Substitutions in a nanobody modeled against the adhesion protein FadA

A glutamate on a helix of FadA, an adhesion protein from an unclassified Fusobacterium, lay at the center of the site, where several side chains of a 117-residue nanobody converged. All structures were computed, and each statement about binding is a prediction from the modeled interface, not a measurement.

Target sequence: MKKVLVVLFATLLVSQVYASQDITAEFQDLDAQYQQLVNEENARFEEEKVNCQLAEQKIVQLNEAIATVKEKIANASIERENRYFKDDFDALTKKYKEYLGKLEQSLAVNEGIVSDFQKISAVRGNQN

Starting nanobody sequence: QVQLQESGGGLVQAGGSLRLSCKASGITLSKYKTTWYRQAPGKERELVALIQPDGSAYTVDSVKGRFTISRDNVQNTVYLEMNNLKPEDTAVYYCNARPLGKRDDYWGQGTQVTVSS

This is the structural model for those sequences.
């Protein structure tokens, strides 16, 4: 009687330890996978944050350049009919307008980068 | 079909230099944002440097002045030039390429950089 009870108790104890080990090991593996995903997500967020900062700097520079080019075009138009070199000024104004189009296209791209990051930052639940 | 292959890692003494390469096939890197990350054992993966399609480059403050990112469009390769290396620069370095405004990206397998004191 005593030997049989001891063997049954030892068998139950080993089974309980084995099951506990398996569950614990599975949790530790899942937790490690979870932590790695969190790390990768944070690294990607920091990269997109840098991209947004660069785009904001470019937007400032582009807005300054656009304002300057628009002023040049406006000044060329004001005295157009009173110029000796009207045709040359008209040709230069056409080149300024083409350049302005390139600046505005670049501005739109960078504004899109900022807008996209603001959406991601809002969804992430900004904790800063 | 798309492959990024890092090379140029190795063992170097502190104060030394290495140049890492990320050569691409199946994509044109001048249309992608290319990013160098690094990860030391037991630490989080961290941004090191990036170069945008237009050639705009950024390096993090901890390596600013020591590391330079550049791109060769003829060779379809992005470089990370690392100077004045320190033991804390020891990590696996990864190359990533991502189209602007897209989720899909490509990763290299990494190259080990080990800096001995």
């Amino acid at each position: 009687m005593k030997k049989v009870l001891v063997v049954l108790f030892a068998t139950l104890l080993v089974s309980q330890v084995y099951a506990s080990q398996d569950i614990t090991a599975e949790f530790q593996d899942l937790d490690a996978q979870y932590q790695q995903l969190v790390n990768e997500e944070n690294a990607r967020f920091e990269e997109e944050k840098v991209n947004c900062q660069l785009a904001e700097q470019k937007i400032v520079q582009l807005n300054e350049a656009i304002a300057t080019v628009k002023e040049k075009i406006a000044n060329a138009s004001i005295e157009r009919e009173n110029r000796y070199f009207k045709d040359d000024f008209d040709a230069l104004t056409k080149k300024y307008k083409e350049y302005l189009g390139k600046l505005e296209q670049s501005l739109a791209v960078n504004e899109g980068i900022v807008s996209d990051f603001q959406k991601i930052s809002a969804v992430r639940g900004n904790q800063n | 079909q798309v492959q990024l292959q890092e090379s140029g890692g190795g063992l170097v003494q502190a104060g030394g230099s290495l140049r890492l390469s990320c050569k691409a096939s199946g994509i044109t890197l001048s249309k992608y944002k290319t990013t160098w990350y690094r990860q030391a054992p037991g630490k989080e993966r961290e941004l090191v440097a990036l170069i945008q399609p237009d050639g705009s480059a950024y390096t993090v403050d901890s390596v600013k002045g020591r590391f330079t990112i550049s791109r060769d469009n003829v060779q379809n390769t992005v470089y990370l030039e690392m100077n004045n290396l320190k033991p804390e620069d020891t990590a696996v370095y990864y190359c990533n390429a991502r189209p602007l405004g897209k989720r899909d990206d490509y990763w290299g397998q990494g190259t080990q950089v080990t800096v001995s004191s």

Residues are numbered sequentially along each chain, not by an antibody scheme. The glutamate, target E47, initially formed salt bridges with binder K33 and R98 and hydrogen bonds with binder T35 and Y37. Farther along the helix, the binder's CDR2 covered target V50 and L54 and reached target K58. All substitutions were in the binder, each trial being made on and compared with the best design so far, termed the baseline.

Trial 1 evaluated L50I+R98K+D105S, and the predicted verdict was a loss. Binder L50 in CDR2 had rested against target V50. In CDR3, R98 had paired with target E47 and E48, and D105 had grazed target R44. The variant could not be placed reliably, and although the first two changes were conservative, none could be singled out.

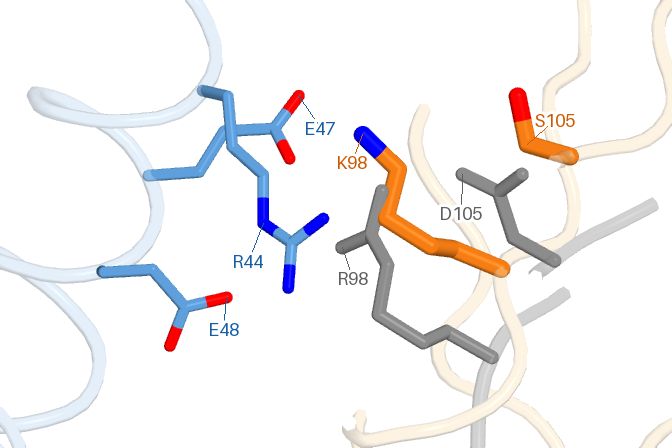
R98K and D105S near target R44, E47 and E48, with old side chains in gray, new ones in orange and target residues in blue. In every panel, a dashed line is a polar contact in that particular model; the text goes by what most predictions agree on, which may be fewer bonds.

In trial 2, the predicted affinity conferred by S56R+Y58N trailed that of the baseline. In CDR2, S56 had hydrogen-bonded to target K58 and Y58 had lain against target V50. No dependable pose emerged. Arginine may have been repelled by the lysine, and asparagine offered the valine little nonpolar surface.

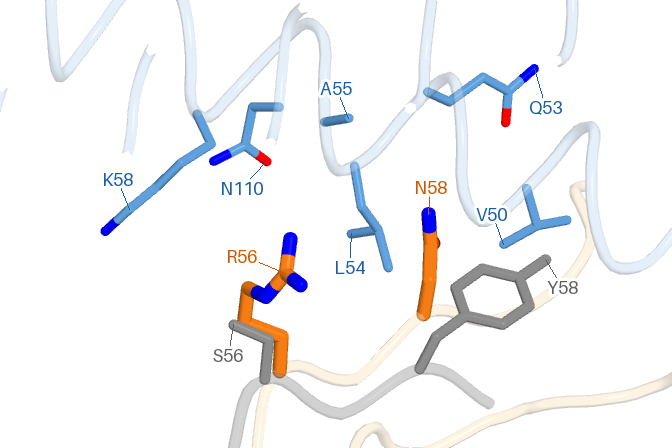
S56R and Y58N near target V50, Q53, L54 and K58.

Relative to the baseline, P99L in trial 3 was predicted to bind better, and it was carried forward. Neither proline nor leucine at this CDR3 position touched the target consistently, so contacts did not explain the gain. Removing proline's backbone constraint may have let the loop settle differently.

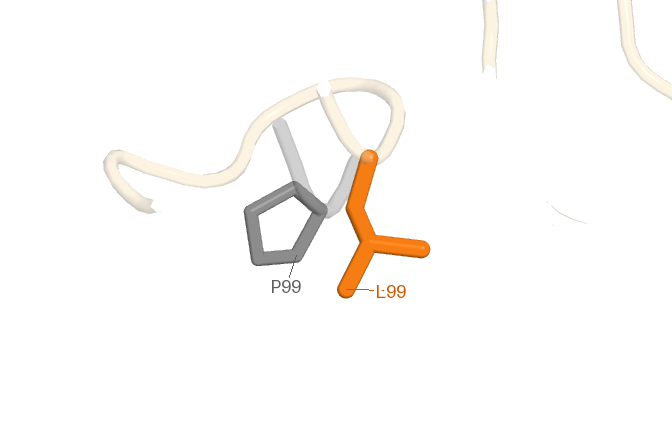
P99L, with no target residue close enough to be drawn.

In trial 4, the expected effect of A57S+D105P was much weaker binding. Neither binder A57 in CDR2 nor D105 in CDR3 had a steady target contact in the baseline, yet the variant had no reliable pose. No lost contact at either position accounted for this.

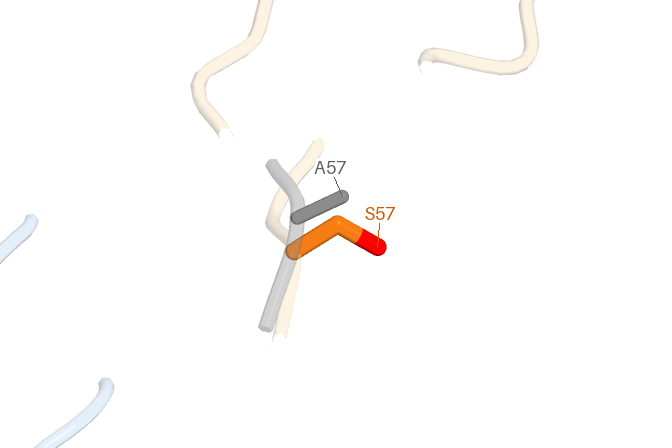
A57S, with no target residue within drawing range.

The modeled complex in trial 5 suggested that R98T left binding about the same, and the baseline retained arginine. Binder R98 had formed a salt bridge with target E47 while lying against the like-charged target R44, which threonine only brushed. Losing an attraction and a repulsion together may have roughly canceled out.

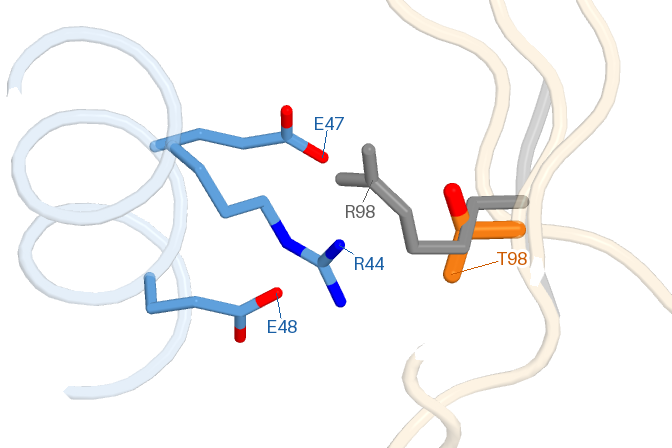
R98T beside target R44, E47 and E48.

Trial 6 evaluated L50A+R98T, for which the predicted verdict was a large loss. No credible pose was obtained. Since R98T alone had been neutral, the result pointed to L50A, whose methyl group was probably too small to replace the leucine's contact with target V50.

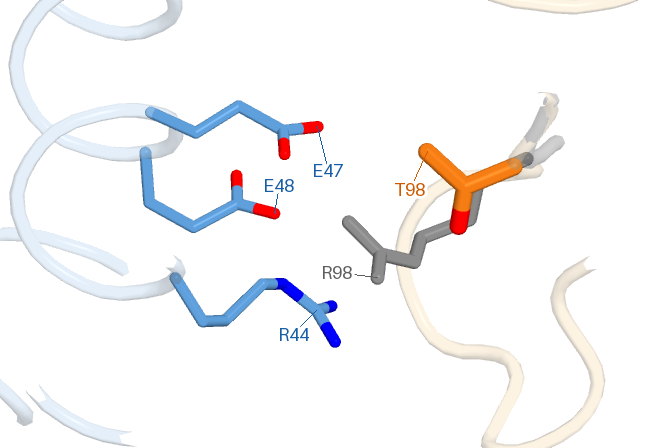
R98T near target R44, E47 and E48, with the variant laid onto the earlier pose.

In trial 7, the computed affinity conferred by R98F fell far below that of the baseline, and the binder's placement became uncertain. Phenylalanine could not pair with target E47, but neither could the tolerated threonine. A rigid, nonpolar ring among target R44, E47 and E48 was therefore the likelier problem.

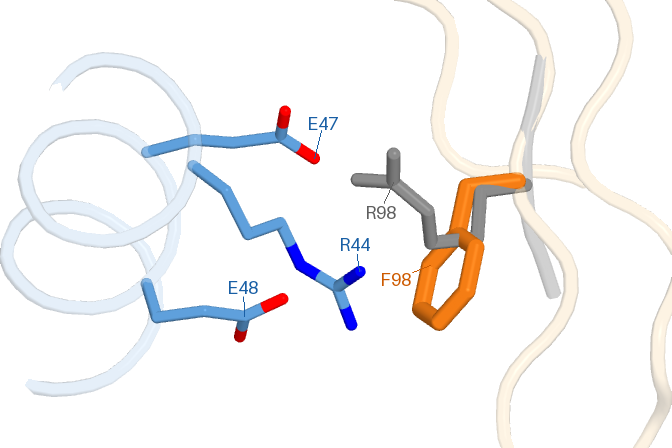
R98F near target R44, E47 and E48, superposed on the earlier pose.

Compared with the baseline, Y58L in trial 8 was predicted to bind far worse. The binder's tyrosine had packed against target V50, and the leucine variant had no trustworthy pose. Keeping a hydrophobic side chain was evidently not sufficient in this sequence background.

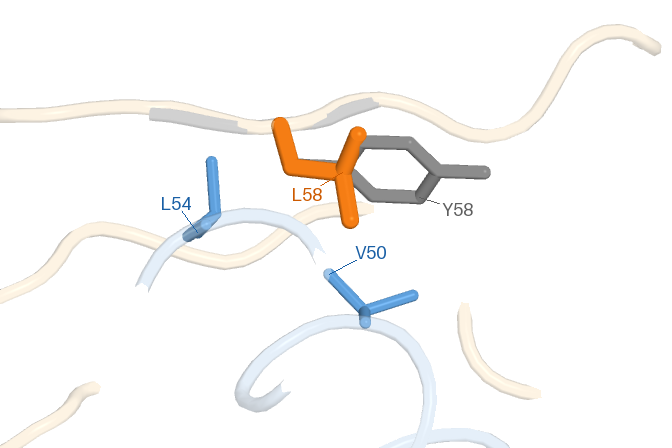
Y58L near target V50 and L54, with the variant laid onto the earlier pose.

In trial 9, the expected effect of L50V+Y58K was to weaken binding greatly. Both original binder residues had contacted target V50, and the variant could not be positioned with confidence. Valine shortened one nonpolar side chain and lysine brought charge to the same patch, so either could have contributed.

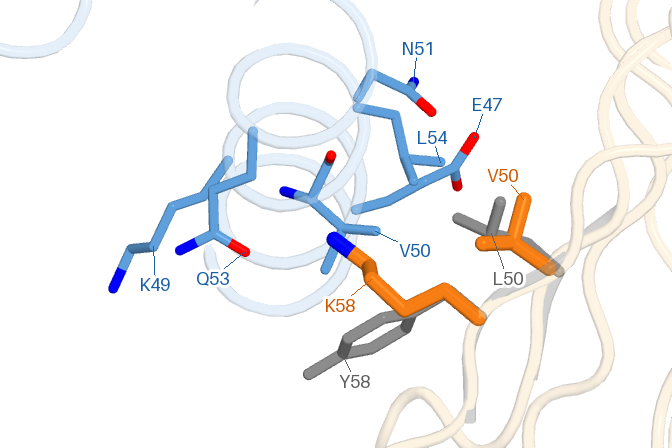
L50V and Y58K near target E47, V50, Q53 and L54, superposed on the earlier pose.

The modeling in trial 10 suggested that D54E+R98Y+L100S loosened binding considerably. Binder D54 in CDR2 had formed a salt bridge with target K58, R98 another with target E47, and L100 in CDR3 had skimmed target I113. No reliable pose remained. The ring at position 98 recalled R98F, although the accompanying changes prevented attribution.

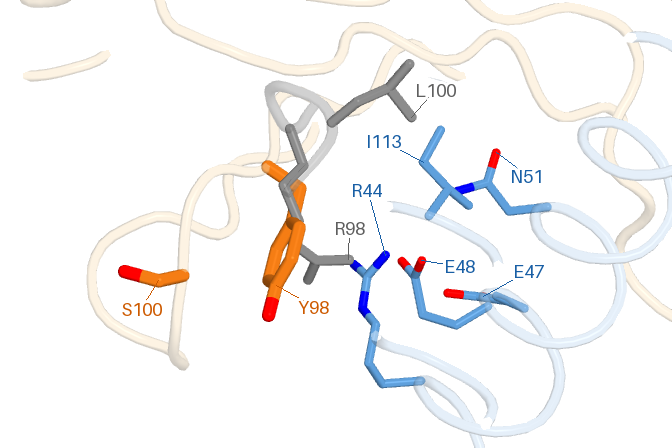
R98Y and L100S near target R44, E47, E48 and I113.

Trial 11 evaluated K33Q+S56A+Y58L, and the predicted verdict was a gain, making this variant the baseline. In CDR1, K33 had formed salt bridges with target E47 and E48, whereas Q33 hydrogen-bonded to target E47 and N51, as suits an amide that can both donate and accept. Binder A56, like the serine by then, made only marginal contact. Binder L58 extended the tyrosine's contact with target V50 to target Q53 and L54.

Elsewhere, framework L47 came to rest on target E47, while binder T35 and E44 stopped packing against target E47 and N39, respectively. Because Y58L alone had been strongly unfavorable, its effect apparently depended on one or both accompanying substitutions, and the gain belonged to the combination.

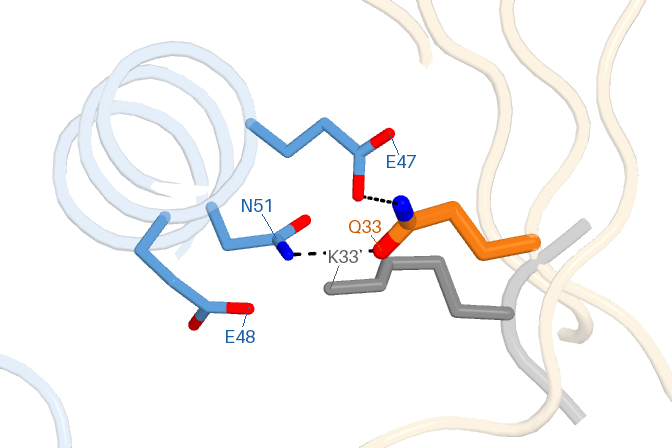
K33Q beside target E47, E48 and N51.

In trial 12, the predicted affinity conferred by L50F+N96H+R103L lagged far behind that of the baseline. Binder F50 kept the leucine's contacts with target E47 and V50 and added target N51 and L54. In CDR3, H96 lay against target R44, whereas the asparagine had grazed target E47, and L103 lost the arginine's faint contacts. Binder T35 and Q39 gained hydrogen bonds, but binder Q52 lost its hold on target N51 and L54, and binder L47 left target V50. The larger ring may have displaced its neighbors, though it was not tested alone.

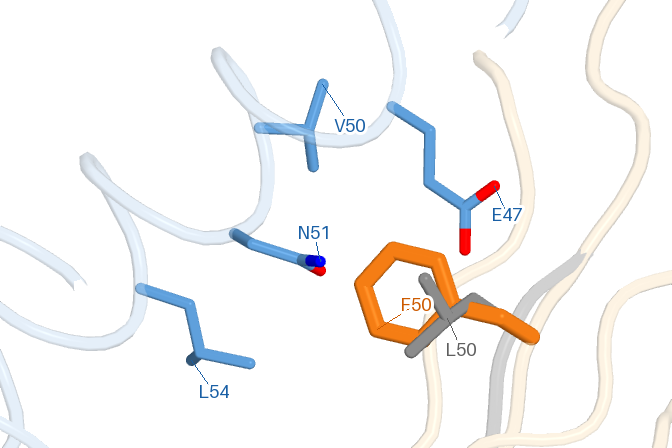
L50F beside target E47, V50, N51 and L54, with the old binder laid onto the new pose.

Relative to the baseline, Q52K in trial 13 was predicted to bind far worse. Binder Q52 in CDR2 had hydrogen-bonded to target N51 and K58 while lying against target L54. The variant lacked a dependable pose, plausibly because lysine could not accept a hydrogen bond and placed positive charge beside target K58.

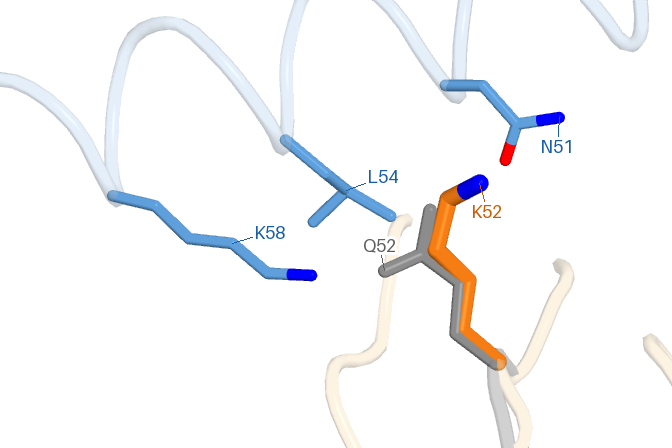
Q52K near target N51, L54 and K58, superposed on the earlier pose.

In trial 14, the expected effect of Q52L+D54G was weaker binding. The pair removed the glutamine's hydrogen bonds and the aspartate's salt bridge with target K58. The binder adopted a different pose, with L52 against target E56 and I59 and the G54 backbone hydrogen-bonded to target E56. The original polar contacts may thus have helped fix its position on the helix.

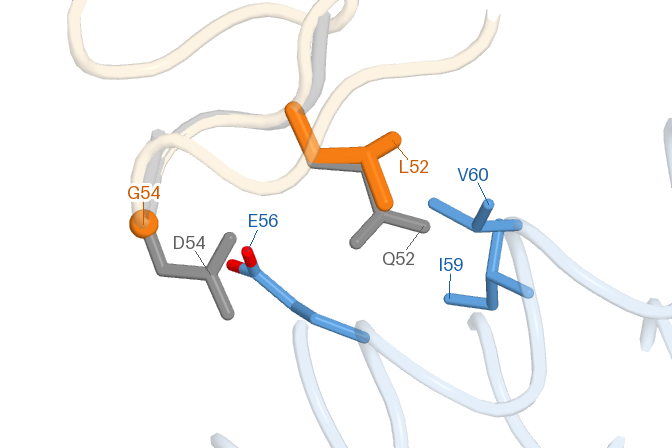
Q52L and D54G near target E56, I59 and V60, with the old binder laid onto the new pose.

The modeling in trial 15 suggested that Q52F loosened binding markedly, and no convincing pose was found. Phenylalanine could in principle have covered target L54 but could not hydrogen-bond to target N51 or K58. With the two preceding trials, this implied that binder position 52 depended on its neutral amide.

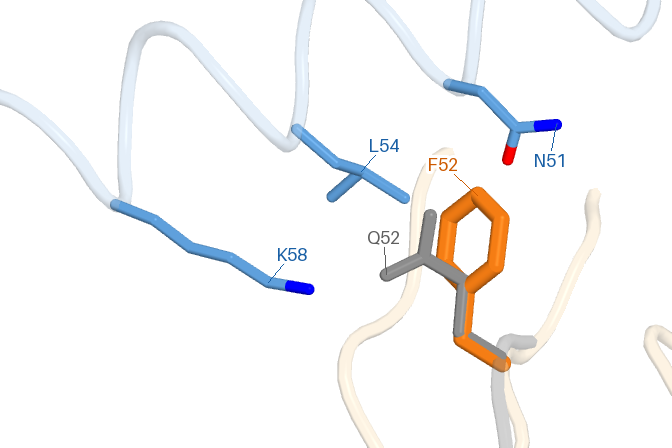
Q52F near target N51, L54 and K58, with the variant laid onto the earlier pose.

Trial 16 evaluated L58E, and the predicted verdict was a large loss. The binder's glutamate still lay against target V50 and L54 but lost the leucine's contact with target Q53. Holding a carboxylate against nonpolar side chains without a compensating salt bridge was probably costly.

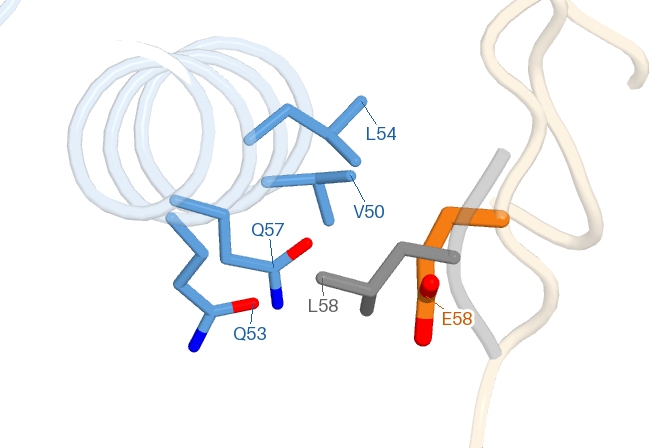
L58E beside target V50, Q53, L54 and Q57.

In trial 17, the computed affinity conferred by A56G+R98P+R103S was far below that of the baseline. Binder A56 and R103 had touched the target only lightly, while R98 had paired with target E47. The variant could not be placed reliably. Glycine and proline may have altered the CDR2 and CDR3 backbones, but their effects were not separated.

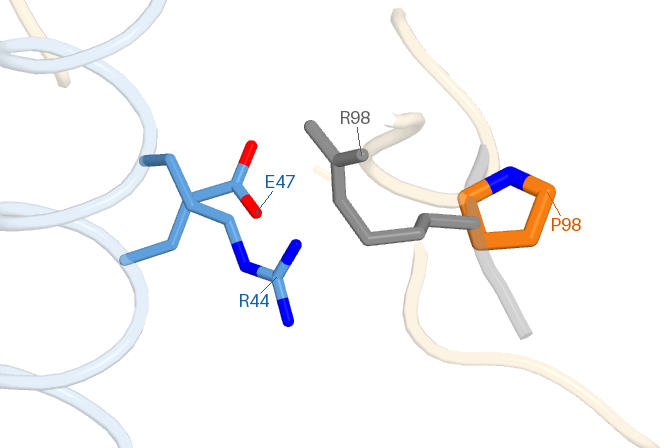
R98P near target R44 and E47, superposed on the earlier pose.

Relative to the baseline, A57S+D105P in trial 18 was predicted to bind better, and it was carried forward. Binder S57 grazed target L54 as alanine had, and P105 brushed target E40, where aspartate had made no steady contact. New hydrogen bonds joined framework Y37 to the backbone of target A43 and framework W107 to target E40, while one between binder K102 and target R44 was lost. The benefit therefore seemed indirect. The same pair had been strongly unfavorable in trial 4, before K33Q+S56A+Y58L was present.

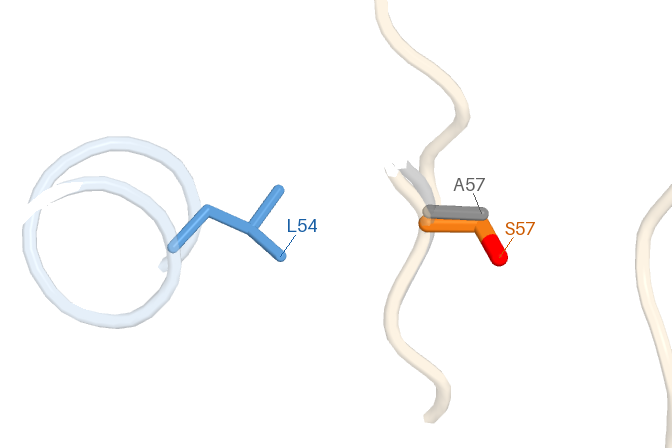
A57S beside target L54.

The best design overall carried K33Q+S56A+A57S+Y58L+P99L+D105P. It was predicted to bind far better than the starting nanobody, with moderate confidence in the modeled interface.

Final nanobody sequence: QVQLQESGGGLVQAGGSLRLSCKASGITLSKYQTTWYRQAPGKERELVALIQPDGASLTVDSVKGRFTISRDNVQNTVYLEMNNLKPEDTAVYYCNARLLGKRDPYWGQGTQVTVSS

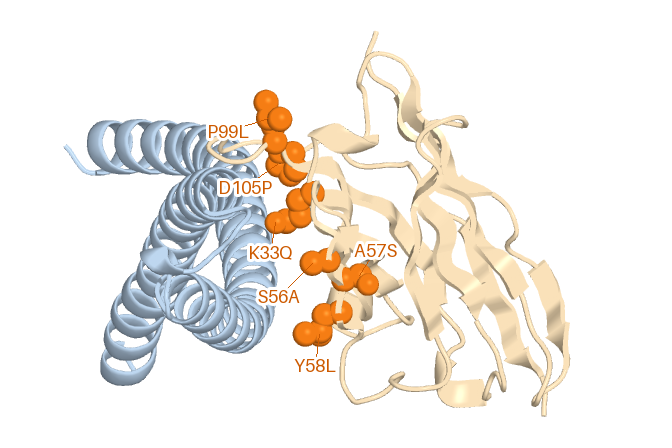
The final complex, with the target in pale blue, the binder in pale orange and side chains that differ from the start as orange spheres.

Overall, the predictions favored a binder that covered a small nonpolar patch and supplied polar partners on either side. Target V50 and L54 were best served by leucines at binder positions 50 and 58, the latter only alongside K33Q+S56A, with binder L47 also contacting the valine. On one side, target E47 took hydrogen bonds from binder Q33 and Y37, and target E40 took one from binder W107. On the other, binder Q52 linked target N51 and K58, and binder D54 supplied a negative charge for that lysine. Binder position 98 accommodated arginine or threonine, so its salt bridge appeared dispensable.

The predictions disfavored replacing binder Q52, placing a charge at binder position 58 or an aromatic ring at 98, and changing the leucine at 50, although that position was only varied in combinations. They also favored judging substitutions in their sequence context, since changes that were unfavorable on one baseline formed part of an improvement on another.